Scientist: The target is a DUF1579 domain-containing protein from Actinomycetes: MRNEAMERLDVLVGSWRTTLSDAWFLEPPDRKVPGSATIEWLGEAFVVLRWTMDGEDGQAASEMVLVLGRSDTRDAYTALYHDERGVCRVFAMTFDGTNWSLSREDPDMFQRFVAEVEPDRITGRWEASEDQGSTWRKDFDLVFEK

The starting minibinder is: MKLTEEEKEIIREIVLKYAKKATDDEEEIRELLRKVFKEMRERIGGRAKEIFLIKYDIIRLFKKMKKELKK

This is the structural model for those sequences.
């Protein structure tokens, strides 16, 4: 019998259109950046999310990857982040079927993602803390739609 | 992301300029960082995905320079 906690992630599986918005580090303030995500099983044990922000004129799309798994020693999900620079980040992940979160507490900053999952829509936001979790600021919204 | 060495130097120049103005007020630091990202776009054409990928590198560089300037 396959890990029931991992089977719960099946609701995330699919091909999604993404919209990044309300990013404080981009202009203009109402800018929306389209993209796409695929969330697929890797074999029978892991889930891989590939997120691509659409390129602008003359520029190739960027790809970021999350590998979702479960720690048997901590009894918790993990997400391994990679991007095209070769950067790796390790996130703790929670998912209860509706509420999806990612977090990391690294020396540079703390970062978290909070989202609500519906059958055809994932509504999420990324936040960061530069003071080790004392205060948090929204970095951007990220919405997935089928 | 492919930044030329010239573009990297322009970024360092921009970050240093605004780091010199920084106080310990987190809201002022955030506003200075908005100016850094805006000027990067104006001078070297920082596109959304490029800025997205390097934003924490820029923030870390800003903080490093702010700390060095206080010595």
């Amino acid at each position: 019998m396959r890990n029931e906690a991992m089977e719960r992630l099946d609701v995330l599986v699919g091909s999604w259109r993404t919209t990044l918005s309300d990013a404080w580090f981009l202009e203009p303030p109402d800018r929306k950046v389209p993209g796409s995500a695929t969330i697929e099983w890797l074999g029978e044990a892991f889930v891989v999310l590939r997120w691509t922000m659409d390129g602008e004129d003359g520029q190739a799309a960027s790809e970021m990857v999350l590998v979702l798994g479960r720690s048997d020693t901590r009894d918790a999900y993990t997400a391994l982040y990679h991007d095209e620079r070769g950067v790796c980040r390790v996130f703790a992940m929670t998912f209860d079927g509706t509420n999806w979160s990612l977090s990391r507490e690294d020396p540079d900053m703390f970062q978290r993602f909070v989202a609500e999952v519906e059958p055809d829509r994932i509504t999420g936001r990324w936040e960061a803390s530069e003071d080790q979790g004392s205060t948090w600021r929204k970095d951007f919204d990220l919405v997935f739609e089928k | 992301m492919k930044l030329t060495e010239e573009e990297k130097e322009i970024i360092r120049e921009i970050v240093l300029k605004y780091a010199k103005k920084a106080t310990d007020d987190e809201e002022e630091i955030r506003e200075l960082l908005r100016k850094v990202f805006k000027e990067m776009r104006e001078r070297i054409g920082g596109r959304a995905k490029e800025i997205f990928l390097i934003k924490y590198d820029i923030i870390r560089l800003f903080k490093k320079m702010k700390k060095e300037l206080k010595k």

All structures and binding changes here come from a model's predictions, not from measurements.

The first candidate has A48E and R60V. Binder Ala48 touches target Leu26 and Val33, and binder Arg60 forms a salt bridge with target Asp108. Do these swaps improve predicted recognition?

Colleague: No, it is about the same, so the starting design remains the baseline. Glu48 gains a salt bridge to target Arg31, while Val60 touches Asp108 without one. The gain and loss may cancel.

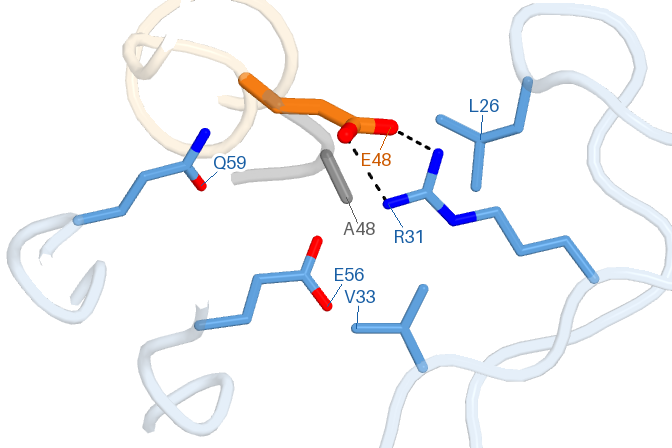
A48E near target Leu26, Arg31 and Val33, with the old side chain gray, the new one orange and target residues blue. Only one of the repeated predictions is pictured each time, with dashes for its possible hydrogen bonds; some don't hold up in repeat predictions, and the text doesn't count them.

Scientist: Binder Lys38 rests against target Glu27, and binder Ile54 grazes target Arg85. Is K38R with I54W predicted to improve on the baseline?

Colleague: Yes, an improvement, and both carry forward. Arg38 forms a salt bridge with Glu27, and the broad ring of Trp54 lies against Arg85. Either contact could contribute.

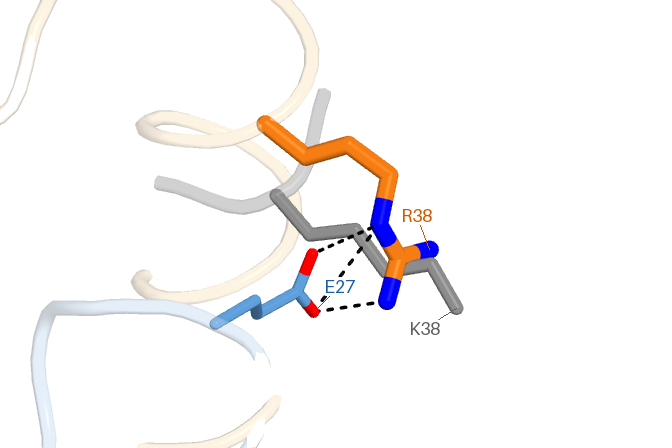
K38R beside target Glu27.

Scientist: Tell me what A48E, L53P and R60K do to predicted affinity. Binder Ala48 and Arg60 have their original partners, and binder Leu53 contacts target Asp83, Glu84 and Arg85.

Colleague: They lower it sharply in the model. Glu48 and Lys60 both make salt bridges, but Pro53 retains only Arg85, and binder Ile51 loses target Phe25 and Leu26. Proline, which tends to disrupt a helix from within, is the likeliest cause.

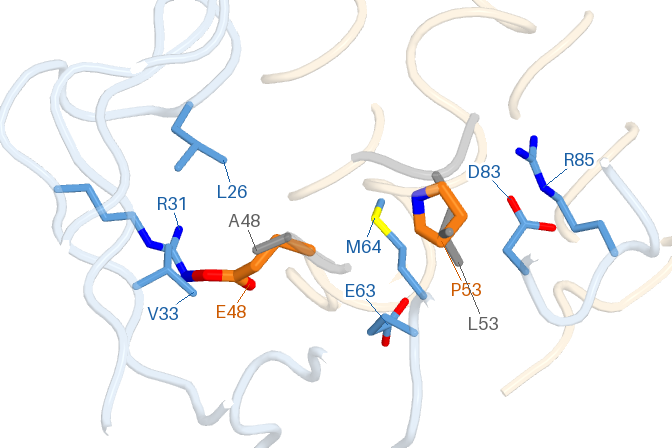
L53P and A48E with target Leu26, Arg31, Asp83 and Arg85.

Scientist: Binder Glu26 sits near the like-charged target Glu130, while binder Lys55 touches target Phe25 and pairs with Asp139. Do E26P and K55R improve recognition?

Colleague: Yes, predicted recognition improves greatly, and both join the baseline. Arg55 keeps the lysine's partners. The Pro26 backbone hydrogen-bonds to target Arg137, and binder Arg30 to the backbone of target Lys138. Removing the repulsion may help, and proline is better tolerated near a helix's start, but neither swap is tested alone.

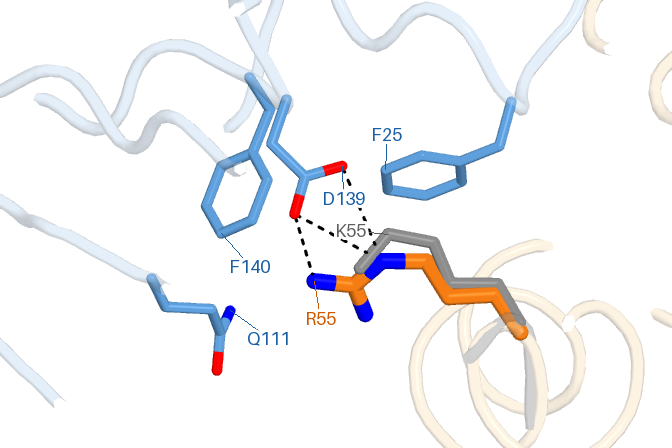
K55R with target Phe25 and Asp139.

Scientist: Binder Lys49 lies along target Met53, Gln59, Ala60 and Ser62. Binder Phe52 nestles among target Leu20, Phe25, Trp51, Met53 and Phe140. Is K49H with F52K a predicted improvement?

Colleague: No, a large step backward. His49 keeps a hydrogen bond to the Ala60 backbone, but Lys52 puts a charge among hydrophobic side chains, which is probably costly.

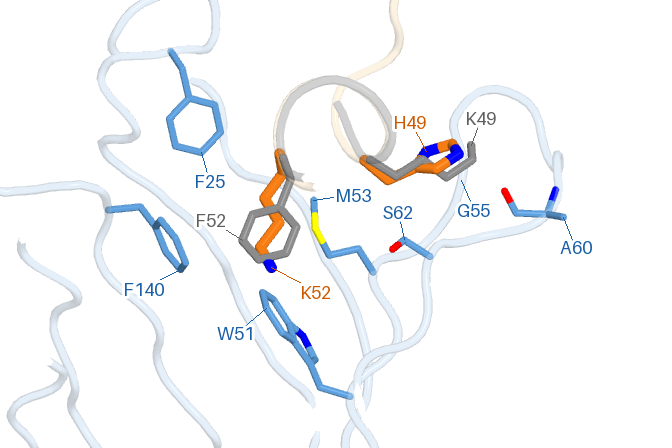
F52K and K49H with target Phe25, Trp51, Met53 and Ser62.

Scientist: Binder Trp54 leans on target Arg85. Tell me what W54V alone does to affinity.

Colleague: It lowers predicted affinity. Valine hardly reaches Arg85, suggesting that a large ring against the arginine is useful.

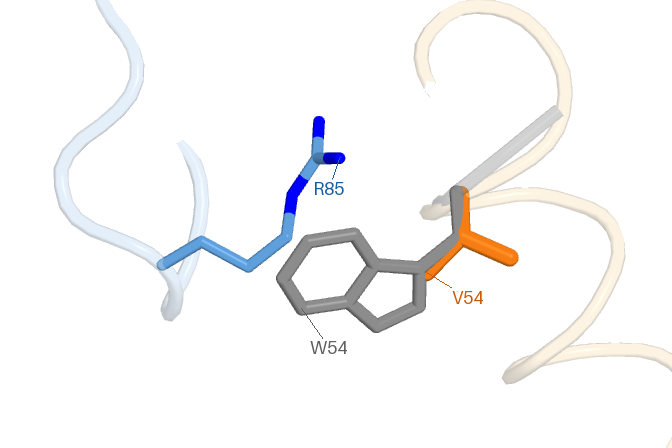
W54V beside target Arg85.

Scientist: Binder Gly46 sits in a loop, without lasting target contact. Does G46F improve recognition?

Colleague: Yes, predicted recognition improves, and the swap is kept. Phe46 has no lasting contact either. Binder Met1 now rests against target Glu84 with a backbone-to-backbone hydrogen bond, but the contacts offer no direct explanation.

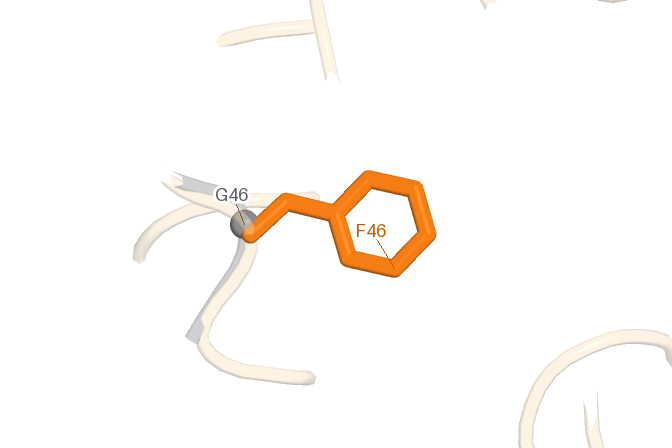
G46F, with no target residue close enough to draw.

Scientist: Binder Arg34 touches target Trp24 and hydrogen-bonds to its backbone. Is R34V predicted to beat the baseline?

Colleague: No, roughly equal, so Arg34 stays. Val34 touches target Trp24 and Glu27, perhaps making up for the lost hydrogen bond.

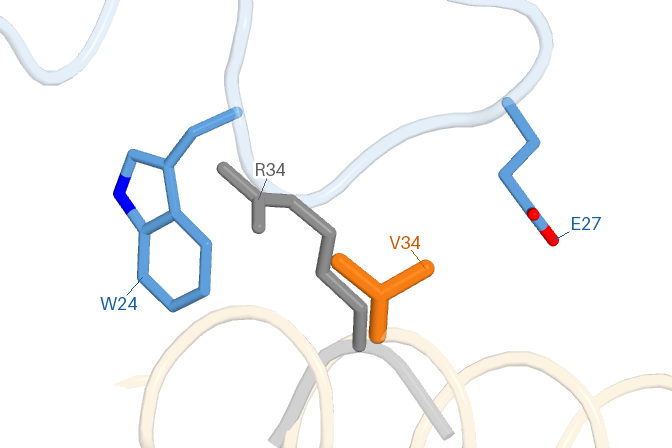
R34V with target Trp24 and Glu27.

Scientist: Binder Ile51 contacts target Phe25 and Leu26, and binder Lys63 pairs with target Glu130. What do I51H and K63R do to affinity?

Colleague: They are predicted to lower it. His51 trades hydrophobic packing for a hydrogen bond to the Phe25 backbone. Arg63 keeps the salt bridge but fits less closely against Glu130. Looser packing at either site may be responsible.

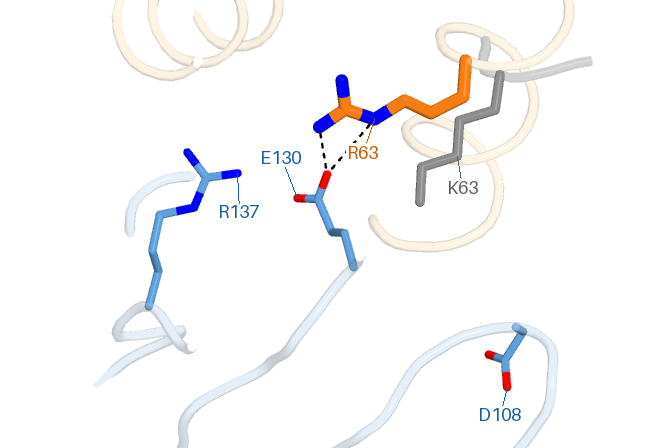
K63R with target Asp108, Glu130 and Arg137.

Scientist: Binder Glu50 hydrogen-bonds to target Gln59, binder Phe52 fills the hydrophobic pocket, and binder Trp54 covers target Arg85. Do E50D, F52Y and W54V improve recognition?

Colleague: No, predicted recognition is about the same, and the baseline stands. Asp50 keeps the bond, Tyr52 keeps most pocket contacts, and Val54 scarcely meets Arg85. W54V alone hurts the earlier baseline, so something may compensate here, though the contacts don't show what.

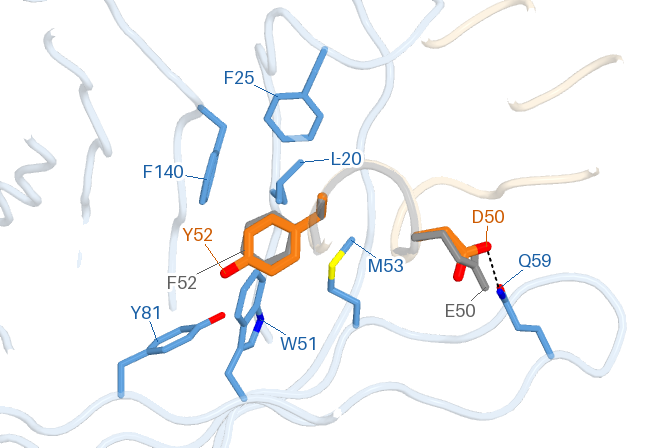
F52Y and E50D with target Phe25, Trp51, Gln59 and Phe140.

Scientist: Binder Arg30 touches target Trp24 and Arg137 and bonds to the Lys138 backbone. Binder Arg55 meets target Phe25 and Asp139. Is R30Q with R55I a predicted improvement?

Colleague: No, a step backward. Gln30 keeps only Trp24, while Ile55 touches Trp24 and Phe25 but cannot form the Asp139 salt bridge. Binder Pro26 and Glu27 also lose Arg137. These missing polar links probably matter.

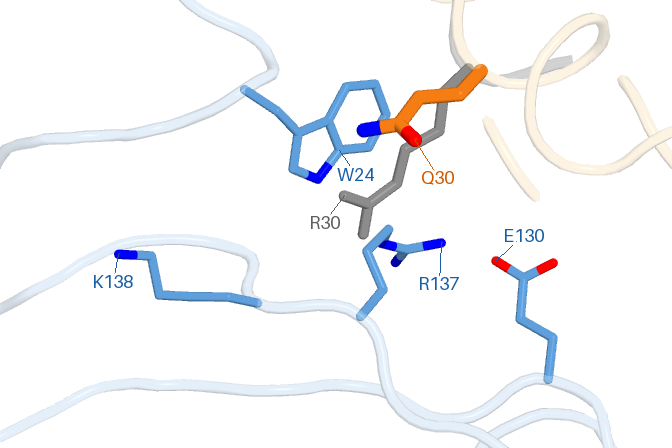
R30Q with target Trp24, Arg137 and Lys138.

Scientist: Binder Arg34 bonds to target Trp24, and binder Ile51 sits against target Phe25 and Leu26. Tell me what R34L and I51T do to affinity.

Colleague: Predicted affinity falls. Leu34 touches Trp24 and Phe25 without the hydrogen bond, and Thr51 keeps the isoleucine's partners. Since valine is tolerated at 34, the smaller, more polar threonine is the stronger suspect.

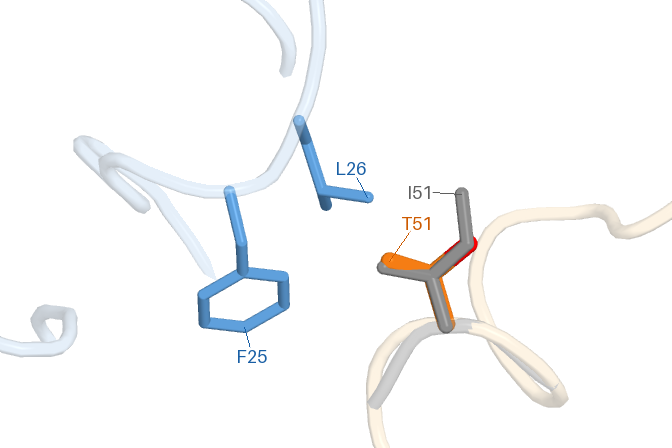
I51T with target Phe25 and Leu26.

Scientist: Binder Lys49 contacts target Gln59, Ala60 and Ser62, and binder Ile59 touches target Trp24 and Met109. Do K49S and I59S improve recognition?

Colleague: No, predicted recognition worsens. Ser49 meets target Met53 and Ser62, but Ser59 loses Trp24 and only brushes Met109. New salt bridges elsewhere apparently cannot replace what the longer side chains supply.

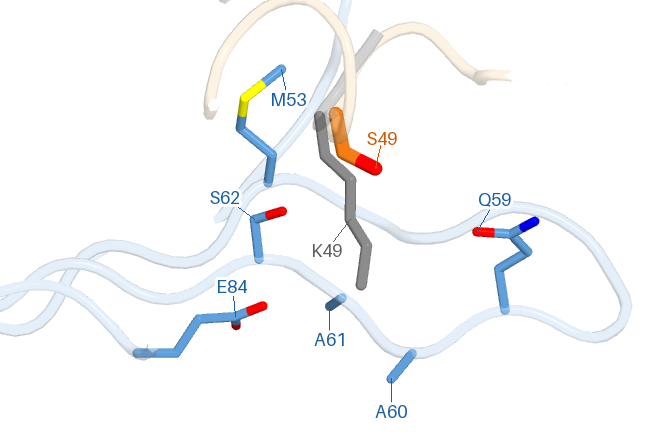
K49S with target Met53, Gln59, Ala60 and Ser62.

Scientist: Binder Arg47 touches target Glu56, and binder Arg55 pairs with target Asp139. Is R47K with R55W expected to improve on the baseline?

Colleague: No, a step backward. Lys47 gains a salt bridge to target Asp57, and Trp55 contacts target Trp24, Phe25 and Asp139. However, the Asp139 salt bridge disappears, as do binder Tyr56's hydrogen bonds to target Gln111 and Asp139. The bulky ring may disturb this polar network.

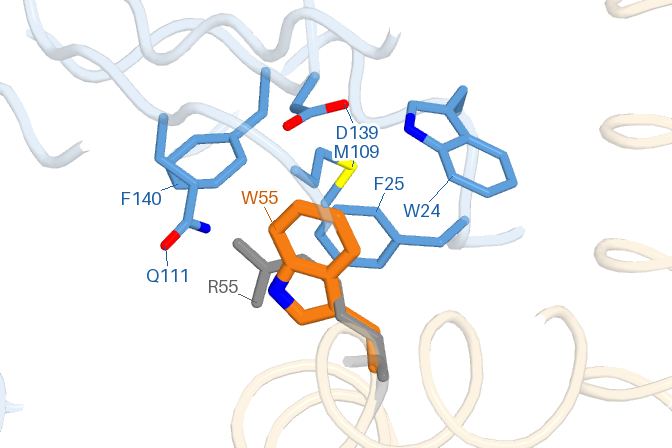
R55W with target Trp24, Phe25, Gln111 and Asp139.

Scientist: Binder Lys2 and Lys66 have no persistent target contacts, while Lys49 lies along the target's Gln59, Ala60 and Ser62. What do K2N, K49W and K66Y do to affinity?

Colleague: They raise predicted affinity, and all three enter the baseline. Trp49 spreads across target Trp51 through Met53 and Ala61 through Met64, and hydrogen-bonds to Glu84. Asn2 only skims target Arg85 and Tyr66 has no stable partner, so the tryptophan is the plausible contributor, though it isn't isolated.

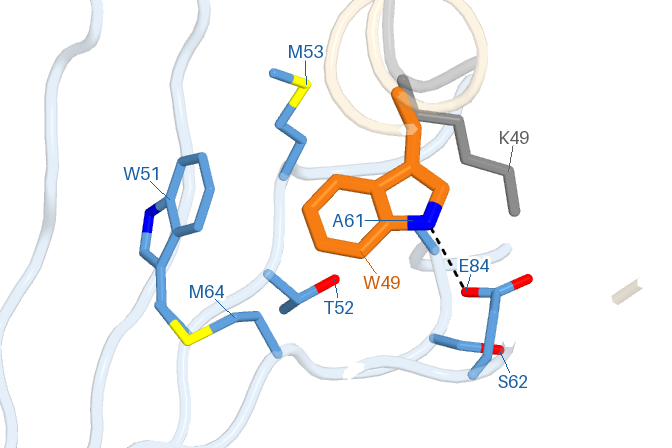
K49W with target Trp51, Met53, Met64 and Glu84.

Scientist: Binder Arg30 contacts target Trp24, Arg137 and Lys138, binder Phe37 touches target Trp24 and Phe25, and binder Lys63 pairs with target Glu130. Do R30Q, F37Y and K63L improve recognition?

Colleague: No, predicted recognition worsens. Tyr37 keeps both aromatic neighbours, but Leu63 gives up the salt bridge. As in the earlier R30Q candidate, links to Arg137 and Lys138 vanish. Either loss could account for the decline.

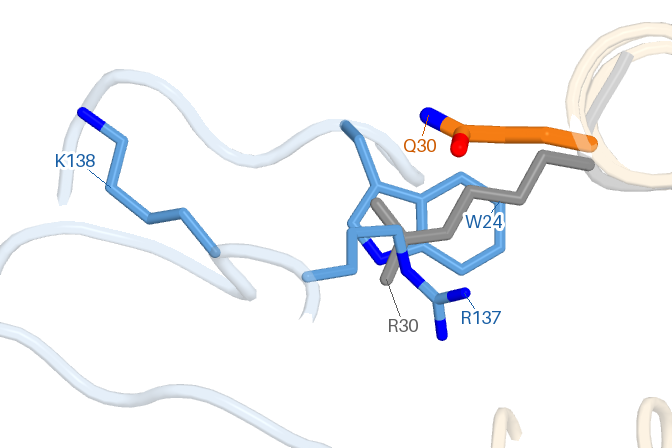
R30Q beside target Trp24, Arg137 and Lys138.

Scientist: Binder Phe52 sits among target Phe25, Trp51, Met53 and Phe140, and binder Arg55 meets target Phe25 and Asp139. Is F52L with R55K a predicted improvement?

Colleague: No, a step backward. Both new residues keep those partners, so the local contacts don't explain it. Links to target Glu27, Arg137 and Lys138 are lost elsewhere, perhaps reflecting a shifted fit.

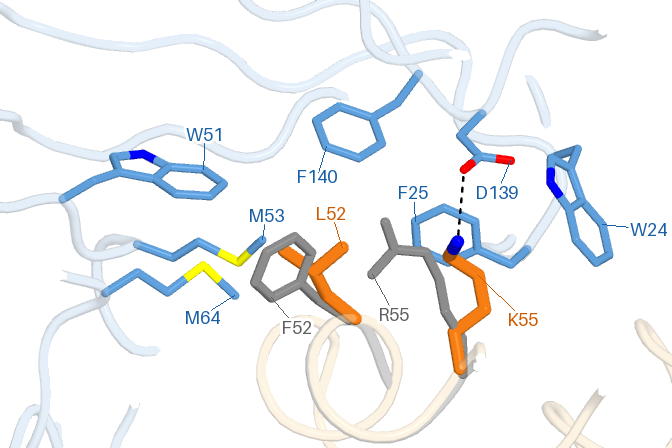
F52L and R55K with target Phe25, Trp51, Asp139 and Phe140.

Scientist: Which design is best overall?

Colleague: The one carrying K2N, E26P, K38R, G46F, K49W, I54W, K55R and K66Y. Its interface is confidently modelled, and it is predicted to bind far better than the start: MNLTEEEKEIIREIVLKYAKKATDDPEEIRELLRKVFREMRERIGFRAWEIFLWRYDIIRLFKKMYKELKK

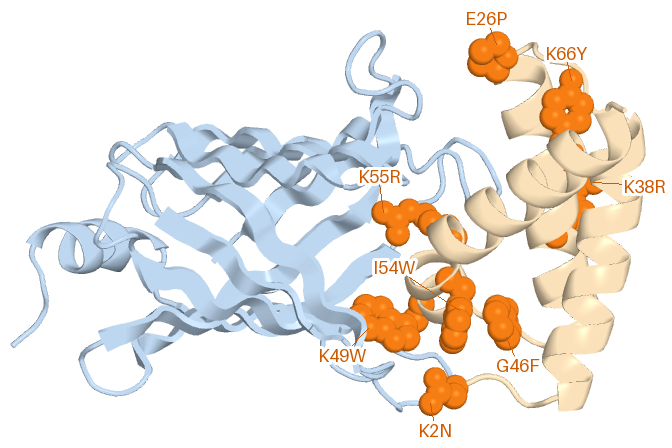
The final complex, with the target pale blue, the binder pale orange and side chains that differ from the start as orange spheres.

Scientist: What does this target want from a binder?

Colleague: The predictions favor a hydrophobic centre: an aromatic ring at binder position 52, tryptophan at 49 and 54, and nonpolar side chains at 51 and 59 against the target's Trp24 to Leu26 loop.

Around that centre, they favor binder Arg38, Arg55 and Lys63 facing target Glu27, Asp139 and Glu130, respectively. They also favor binder Pro26 and Arg30 beside target Arg137 and Lys138, and intact hydrogen bonds from binder Tyr56. Phenylalanine at binder position 46 helps for unclear reasons.

They disfavor binders with proline at 53, lysine at 52, glutamine at 30, polar residues at 51 or 59, or an uncharged residue at 55. Most of these swaps come in combinations, so their individual effects remain inferences.